The most distinctive residue of the site was an arginine, set beside a second arginine in a loop between two strands of the target. The target was an HTH gntR-type domain-containing protein from Bacillota; domains of this family are DNA-binding folds of the winged helix-turn-helix type. The binder was a helical miniprotein of 94 residues. Structures and outcomes alike were computed, not measured: each effect was read from how a structure prediction model scored the interface of one design against that of another. Whether any of these designs binds is unknown.

Target sequence: MIISINEMSEIPIYQQIRNQIVQGISDGRLSPGEQLPTVRGLAEEIGINSMTVNKAYSLLKQEGYIFADRRSGARVRKEFAVTKGLSEKSKELLQQIISEAKVSGMTKEEFFEICGKLYE

Starting design: SKIDKELAREKLIEAVKKFREKAGIEDESVVKEMMEFFDEFFKESEEEISLEEFKDFVEMNGVVLSEYSEGNDEALDEFWDEMEDFIEEQAANQ

Co-folded model of the target and the binder:
């Protein structure tokens, strides 16, 4: 698994790990049921504290992306709880992004073009 | 439902120490690491924690023990059984 950490980012490292795993699931780079690296293994590979990786995995489990198998460790869920569209939290974050875009002078068409490329 | 934070912490320490001994692990780091995970996860709680959150913590963080066990399934199973029994006992006392 390839995880890239930006220590200069305002995004906490555990959040960066969580985000990249979610992206890997959405892109099909992590398959349903696939075993994630061990907490210690990933921490060593990236060169960070294992507590940071553990925090990211705990968040992923809480959000319903992975589950804990008692013997084999963390795995991508085989079935995700399907709620209609985005969570209320996600909608609030999207509104915040849209507001920032509008203040910067971005047109609706420019924003939709970005969304289209990211959705691919 | 709620459980005393220190009671949960002490039970976890006890269970992880038993696991370490049964698995034949000489390195105390597994106990220290698990306690650090617990303290960080529940740092916002002073005296009581949610039993549901504690169950979730055990489920996710107990898998770290599999990284130490080197295939010692018996030690892992005993850890899980002990924590499951403890959680069920606390839930029944509500």
């Amino acid at each position: 698994m390839i995880i890239s950490i930006n220590e200069m980012s305002e995004i906490p490292i555990y959040q960066q790990i969580r985000n990249q795993i979610v992206q890997g699931i959405s892109d099909g780079r992590l398959s349903p049921g696939e075993q994630l690296p061990t907490v210690r293994g990933l921490a060593e590979e990236i060169g960070i504290n294992s507590m940071t990786v553990n925090k990211a995995y705990s968040l992923l489990k809480q959000e319903g992306y992975i589950f804990a198998d008692r013997r084999s460790g963390a795995r991508v869920r085989k079935e995700f709880a399907v709620t209609k569209g985005l969570s209320e939290k996600s909608k609030e974050l999207l509104q915040q992004i849209i507001s920032e875009a509008k203040v910067s002078g971005m047109t609706k068409e420019e924003f939709f073009e970005i969304c289209g490329k990211l959705y691919e | 439902s709620k459980i005393d934070k220190e009671l949960a912490r002490e039970k976890l320490i006890e269970a992880v120490k038993k696991f370490r001994e049964k698995a034949g692990i000489e390195d105390e780091s597994v106990v220290k690491e698990m306690m650090e995970f617990f303290d960080e996860f529940f740092k916002e709680s002073e005296e009581e924690i949610s039993l549901e959150e504690f169950k979730d913590f055990v489920e996710m963080n107990g898998v770290v023990l599999s990284e130490y066990s080197e295939g010692n399934d018996e030690a892992l199973d005993e850890f899980w059984d002990e924590m499951e029994d403890f959680i069920e006992e606390q839930a029944a006392n509500q």

The two arginines were Arg70 and Arg71 of the target. Nearby, target helices presented two lysines, Lys55 and Lys61, along with Met51, Tyr57, Ser58 and Leu59, while Ala68 and Gly73 offered a small, flat patch. In the starting model, the binder met this surface with three helices. Helix 2 lay over Met51 and Asn54, helix 3 ran past Lys61 towards Arg40, and helix 4 faced the arginine pair with Asp73, Asp77, Trp80 and Glu84. Each trial changed two residues of the working design, the best found up to that point.

Trial 1 combined E40M, in helix 2, with E59G, in helix 3. The pair was predicted to be damaging, and the working design stayed as it was. Glu40 had rested on target Met51, and Glu59 had formed a salt bridge with target Lys61. The model no longer placed the changed binder with confidence, so no new contacts could be read. One likely factor was that glycine has no side chain with which to answer the charge of Lys61.

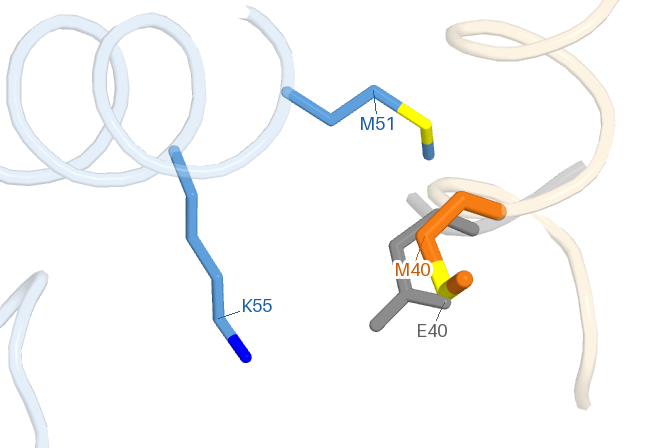
E40M in trial 1, with the old side chain in gray, the new one in orange, and target residues Met51 and Lys55 in blue. Here and below, any dashes link polar atoms that lie close in one sampled model; the text follows the consensus of the predictions, so the two can differ.

Trial 2 joined E67Q in helix 3 to D77R in helix 4. Together they were predicted to be damaging, and neither was kept. Glu67 had touched Thr38, Val39 and Arg40 of the target and had hydrogen-bonded to the backbone of the last two, while Asp77 had formed a salt bridge with target Arg71. The new contacts were lost to an uncertain pose. The arginine at position 77 probably set like charges against each other where opposite ones had met.

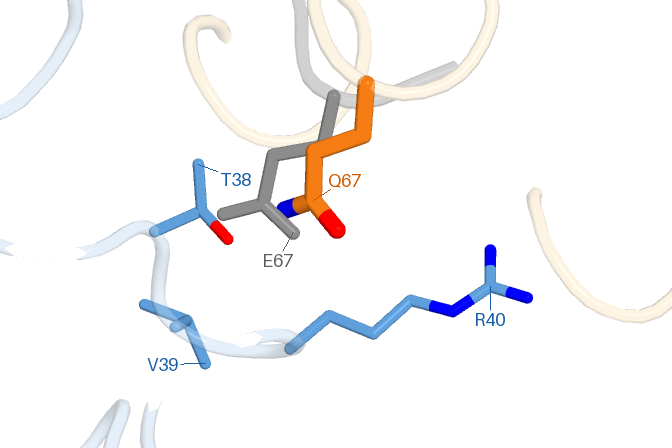
E67Q in trial 2, drawn with target residues Thr38, Val39 and Arg40.

Trial 3 paired E59F with V64M, both in helix 3. This combination, too, was predicted to be damaging, and the working design was unchanged. Glu59 had held its salt bridge with target Lys61, whereas Val64 had made only slight contact with target Val39 and Asn54. No trustworthy arrangement was predicted for the new side chains. Phenylalanine carries no charge, so the loss of the pairing with Lys61 may have contributed.

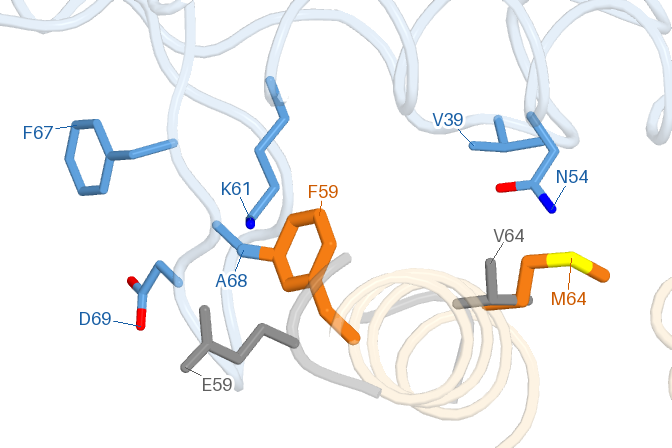
E59F and V64M in trial 3, among target residues Val39, Asn54, Lys61, Phe67, Ala68 and Asp69.

Trial 4 introduced M60L and N61Q, neighbors in helix 3. The two were predicted to be advantageous and became part of the working design. Met60 had reached Tyr57, Ser58, Lys61 and Ala68 of the target; Leu60 kept only Tyr57 and Ser58. Asn61 had hydrogen-bonded to target Asn54, and Gln61 kept that bond while adding one to Ser58. Elsewhere, Phe41 now met Ser58, Glu59 lay along Lys61, and Val64 met Val39. The longer amide of glutamine perhaps helped it to reach both partners, but the contribution of each substitution could not be separated.

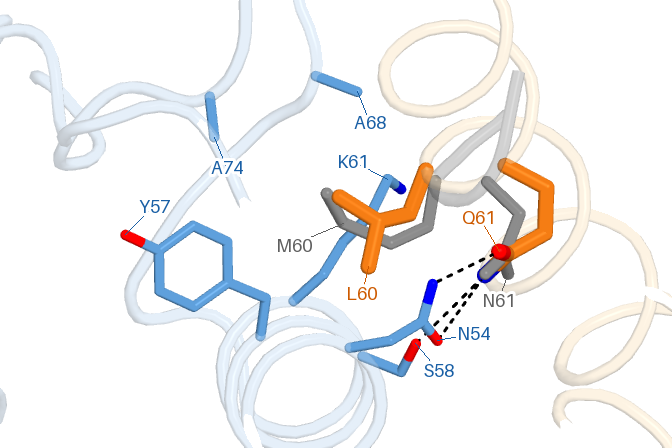
M60L and N61Q in trial 4, with target residues Asn54, Tyr57, Ser58, Lys61, Ala68 and Ala74.

In trial 5, L60K in helix 3 was combined with N72E in a loop. The pair was predicted to be strongly damaging and was dropped. Leu60 had rested on target Tyr57 and Ser58, while Asn72 had made no steady contact with the target. The pose became unreliable, so the fate of Lys60 could not be seen. A charged side chain was probably a poor substitute for a nonpolar one against the tyrosine ring.

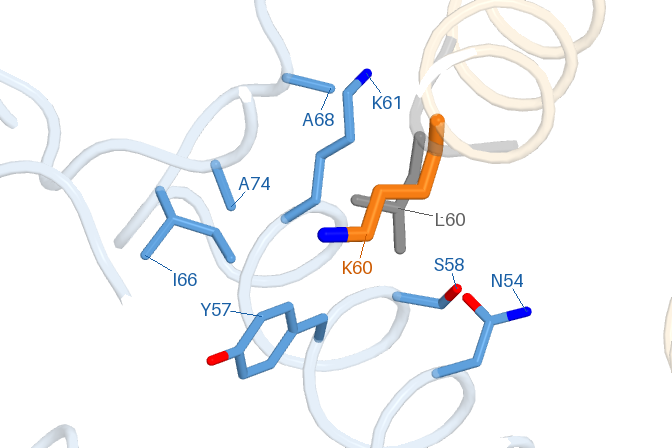
L60K in trial 5, surrounded by target residues Asn54, Tyr57, Ser58, Lys61, Ile66, Ala68 and Ala74.

Trial 6 brought together E33D in helix 2 and V63N in helix 3. Their joint effect was predicted to be strongly damaging, and the working design stood. Glu33 had grazed target Ser50, and Val63 had sat against target Ala68 and Gly73. The model gave no dependable placement afterwards. Asparagine put a polar amide where a wholly nonpolar side chain had met alanine and glycine, which may have suited that patch poorly.

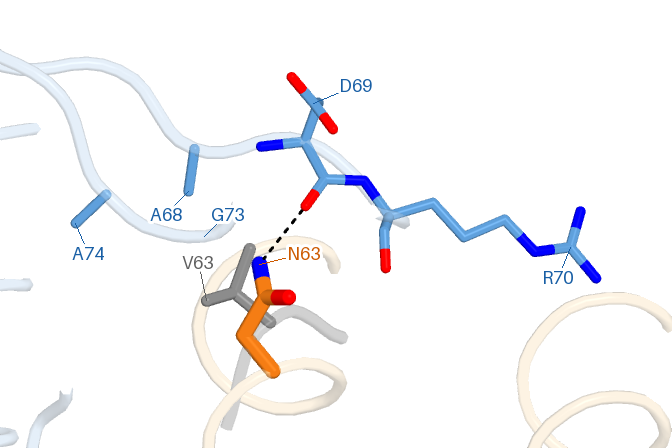
V63N in trial 6, beside target residues Ala68, Asp69, Arg70, Gly73 and Ala74.

Trial 7 tested E40Y in helix 2 with W80Q in helix 4. Predicted to be strongly damaging, the pair was not carried forward. Glu40 had touched target Met51 and formed a salt bridge with Lys55; Tyr40 lay against Lys55 alone. Trp80 had covered target Arg70, which Gln80 scarcely met. Around them, Asp77 moved its salt bridge from Arg71 to Arg70, Glu84 lost its own with Arg70, Glu59 no longer lay along Lys61, and Val63 gained Asp69. The loss of a negative charge beside Lys55 was a plausible part of the cost.

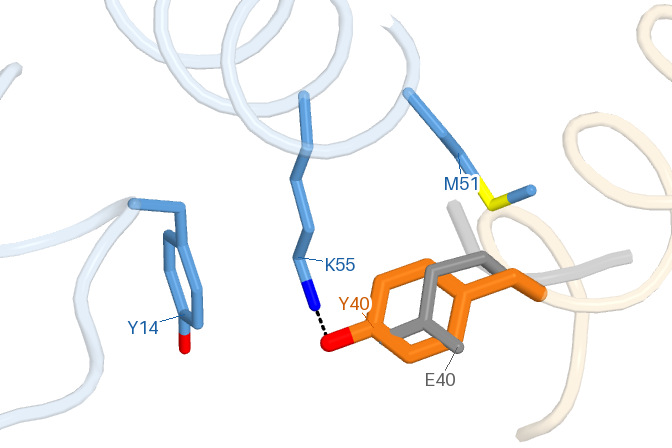
E40Y in trial 7, with target residues Tyr14, Met51 and Lys55.

Trial 8 combined E36H in helix 2 with E59N in helix 3. The result was predicted to be strongly damaging, and both substitutions were set aside. Glu36 had made faint contact with target Met51, and His36 made none that was steady. Glu59 had gripped target Lys61 through both contact and a salt bridge; Asn59 met Ala68 instead. The predicted pose also shifted, bringing Phe37 to Lys55 and costing Asp77 its salt bridge with Arg71. Asparagine is neutral, so it could not replace the charge pairing with Lys61.

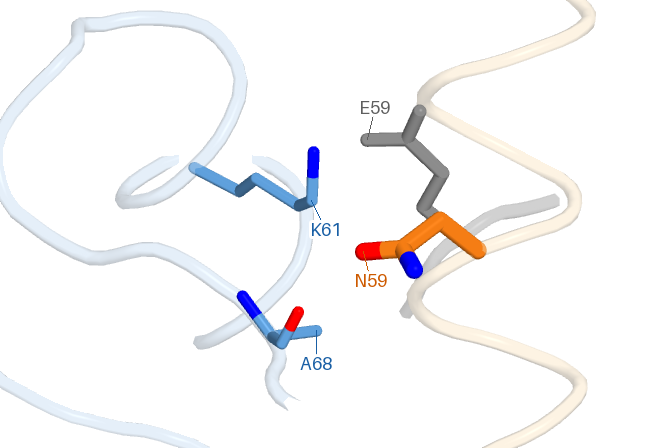
E59N in trial 8, shown with target residues Lys61 and Ala68.

Trial 9 placed two tyrosines in helix 2, F37Y and F41Y. The pair was predicted to be advantageous and entered the working design. Phe37 had lain on target Met51 and Asn54; Tyr37 kept both and hydrogen-bonded to Ser50. Phe41 had met Ser58, and Tyr41 met Leu59 as well. Asp77 gained a salt bridge with Arg70, while Glu67 lost its contact with Val39. Tyrosine keeps an aromatic ring and adds a polar hydroxyl, which may explain the gain at a mixed surface, although the two positions were not tested apart.

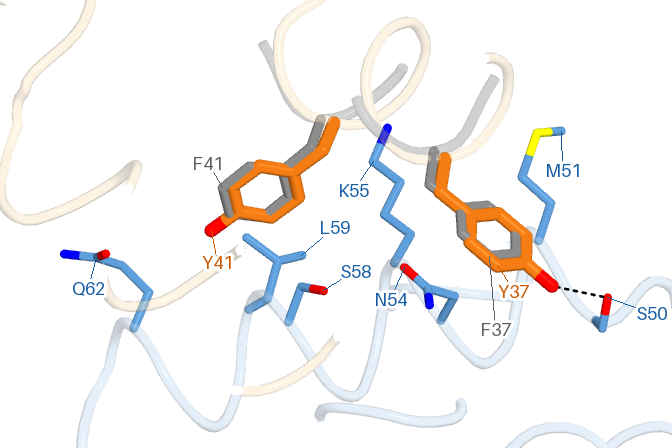
F37Y and F41Y in trial 9, facing target residues Ser50, Met51, Asn54, Lys55, Ser58, Leu59 and Gln62.

Trial 10 returned to V63N, this time with D81A in helix 4. The combination was predicted to be strongly damaging, and the working design was retained. Val63 had touched target Ala68 and Gly73, of which Asn63 kept only Gly73. Asp81 had formed a salt bridge with target Arg70, and Ala81 had no steady contact. Some contacts appeared, from Tyr37 to Ser50, Glu67 to Thr38 and Asp73 to Arg71; others vanished, from Glu40 to Lys55, Tyr41 to Leu59 and Glu53 to Gln62. Alanine's lack of charge probably left Arg70 less well answered.

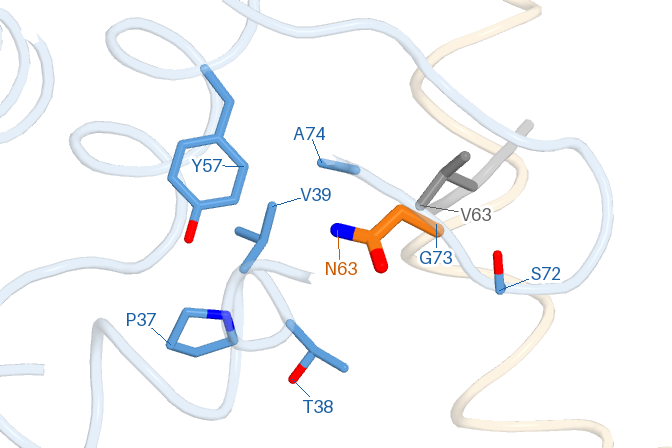
V63N in trial 10, with target residues Pro37, Thr38, Val39, Tyr57, Ser72, Gly73 and Ala74.

Trial 11 examined Y37K in helix 2 and D56Q in helix 3. The two were predicted to be strongly damaging and were discarded. Tyr37 had hydrogen-bonded to target Ser50 and covered Met51 and Asn54, and Asp56 had formed a salt bridge with target Lys61. The changed complex could not be modelled with confidence. Both substitutions made the binder less negative near a lysine-bearing surface, a likely disadvantage.

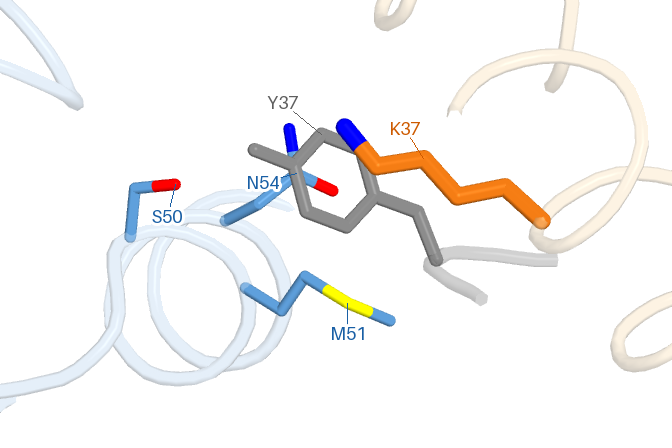
Y37K in trial 11, over target residues Ser50, Met51 and Asn54.

Trial 12 combined E36I and Y41M, both in helix 2. The pair was predicted to be tolerated, with next to no change, and it was not carried forward. Glu36 had only skimmed target Met51, whereas Ile36 rested on it. Met41 kept the contacts of Tyr41 with target Ser58 and Leu59. Glu53 gained a hydrogen bond to Gln62, and Gln61 lost its bond to Ser58. Isoleucine and methionine, both nonpolar, seemed able to serve here, with gains and losses roughly in balance.

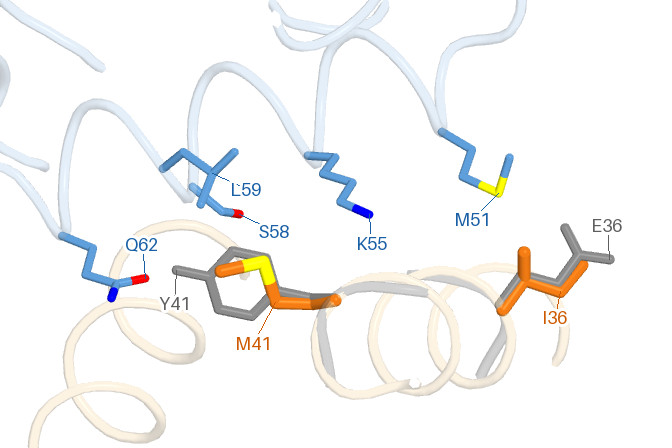
E36I and Y41M in trial 12, near target residues Met51, Lys55, Ser58, Leu59 and Gln62.

Trial 13 joined Y37E in helix 2 to K43Y in a loop. Together they were predicted to be strongly damaging, and the working design did not change. Tyr37 had held Ser50, Met51 and Asn54 of the target, while Lys43 had stood near target Lys55, like charge facing like. The new pose was too uncertain to interpret. Glutamate lacks the aromatic ring that had covered Met51, and this may have outweighed any relief from removing Lys43.

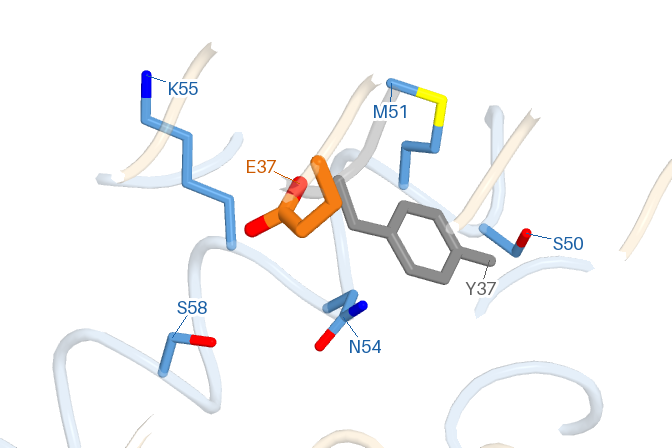
Y37E in trial 13, above target residues Ser50, Met51, Asn54, Lys55 and Ser58.

Trial 14 paired Q61Y in helix 3 with D81Q in helix 4. The outcome was predicted to be strongly damaging, and neither substitution was kept. Gln61 had hydrogen-bonded to target Asn54 and Ser58, and Asp81 had formed a salt bridge with target Arg70. With no reliable pose, the new contacts remained unknown. Tyrosine is much bulkier than glutamine and may not have fitted the same space.

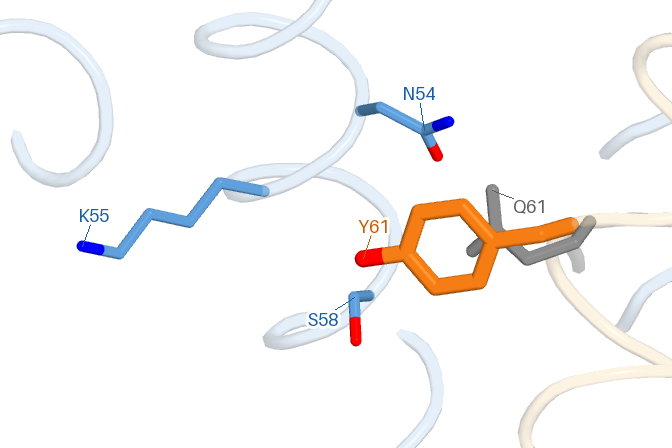
Q61Y in trial 14, with target residues Asn54, Lys55 and Ser58.

Trial 15 combined Y41F in helix 2 with L60A in helix 3. This pair was predicted to be strongly damaging and was rejected. Tyr41 had met target Ser58 and Leu59, and Leu60 had covered Tyr57 and Ser58. The model lost confidence in the complex. Alanine is far smaller than leucine, so it probably left much of the target's tyrosine uncovered.

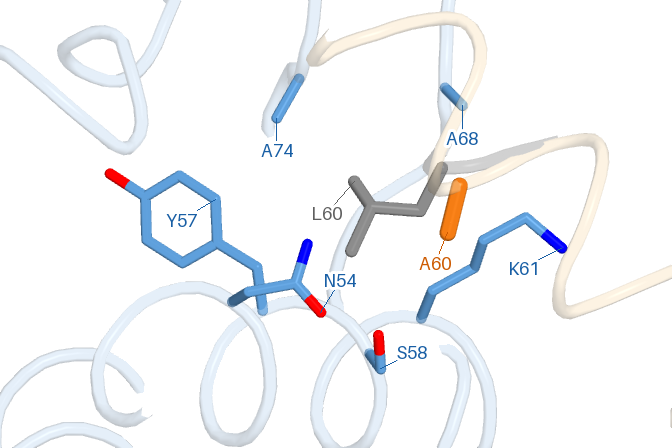
L60A in trial 15, among target residues Asn54, Tyr57, Ser58, Lys61, Ala68 and Ala74.

Trial 16 introduced E53I and V63T, both in helix 3. They were predicted to be advantageous and were taken into the working design. Ile53 kept the contact of Glu53 with target Gln62, and Thr63 kept those of Val63 with Ala68 and Gly73. Tyr41 gained a hydrogen bond to the backbone of Leu59, Tyr68 one to Arg40, and Asp73 a contact with Arg71, while Glu67 lost its bond to the backbone of Val39. Threonine is small and retains a methyl group, which may be why it suited the patch, but the pair's gain could not be divided.

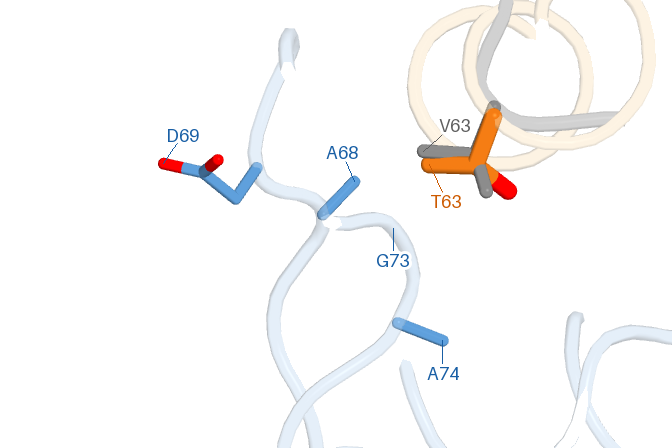
V63T in trial 16, beside target residues Ala68, Asp69, Gly73 and Ala74.

The design from trial 16 was the overall best and was predicted to be far better than the starting one. It carried six substitutions: F37Y + F41Y + E53I + M60L + N61Q + V63T.

Final design: SKIDKELAREKLIEAVKKFREKAGIEDESVVKEMMEYFDEYFKESEEEISLEIFKDFVELQGTVLSEYSEGNDEALDEFWDEMEDFIEEQAANQ

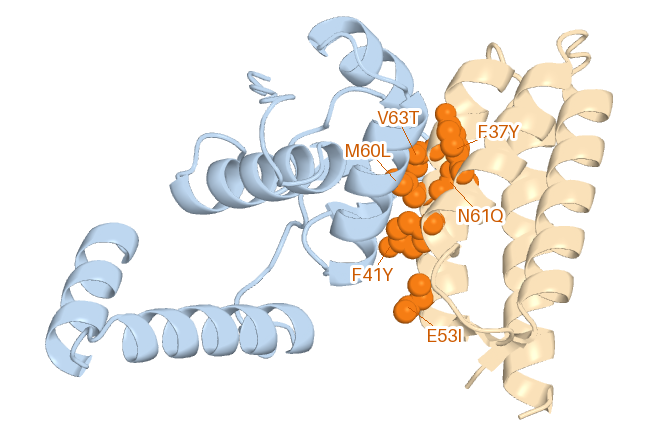
The whole final complex, with the target in pale blue, the binder in pale orange, and the side chains that differ from the start as orange spheres.

Taken together, the predictions favored a binder that matched the target's charges at the edges and covered its less polar surface between them. Because every trial changed two residues, the lessons for single positions remain provisional. Acids were favored opposite the basic residues: Glu40 by Lys55, Asp56 and Glu59 by Lys61, and Asp73, Asp77, Asp81 and Glu84 around Arg70 and Arg71. The evidence was broadest at position 59, where glycine, phenylalanine and asparagine each accompanied a loss. Trp80 added cover over Arg70, and its one replacement, glutamine, also came with a loss.

In the middle of the interface, position 60 called for a mid-sized nonpolar side chain such as leucine against Tyr57 and Ser58; lysine and alanine both coincided with large losses. Position 37 favored tyrosine over Ser50, Met51 and Asn54, and disfavored either charge. Position 41 was more lenient, since tyrosine served well and methionine was tolerated. Position 61 favored glutamine, which could hydrogen-bond to Asn54 and Ser58, over the bulkier tyrosine. Position 63 needed a small side chain with some nonpolar character, valine or threonine, against Ala68 and Gly73; asparagine failed there with two different partners. Isoleucine at position 53 was acceptable beside Gln62.

What the predictions advised against was removing or reversing the acids that face the lysines and arginines, placing charge at positions 37 or 60, and trimming the side chain that covers Tyr57.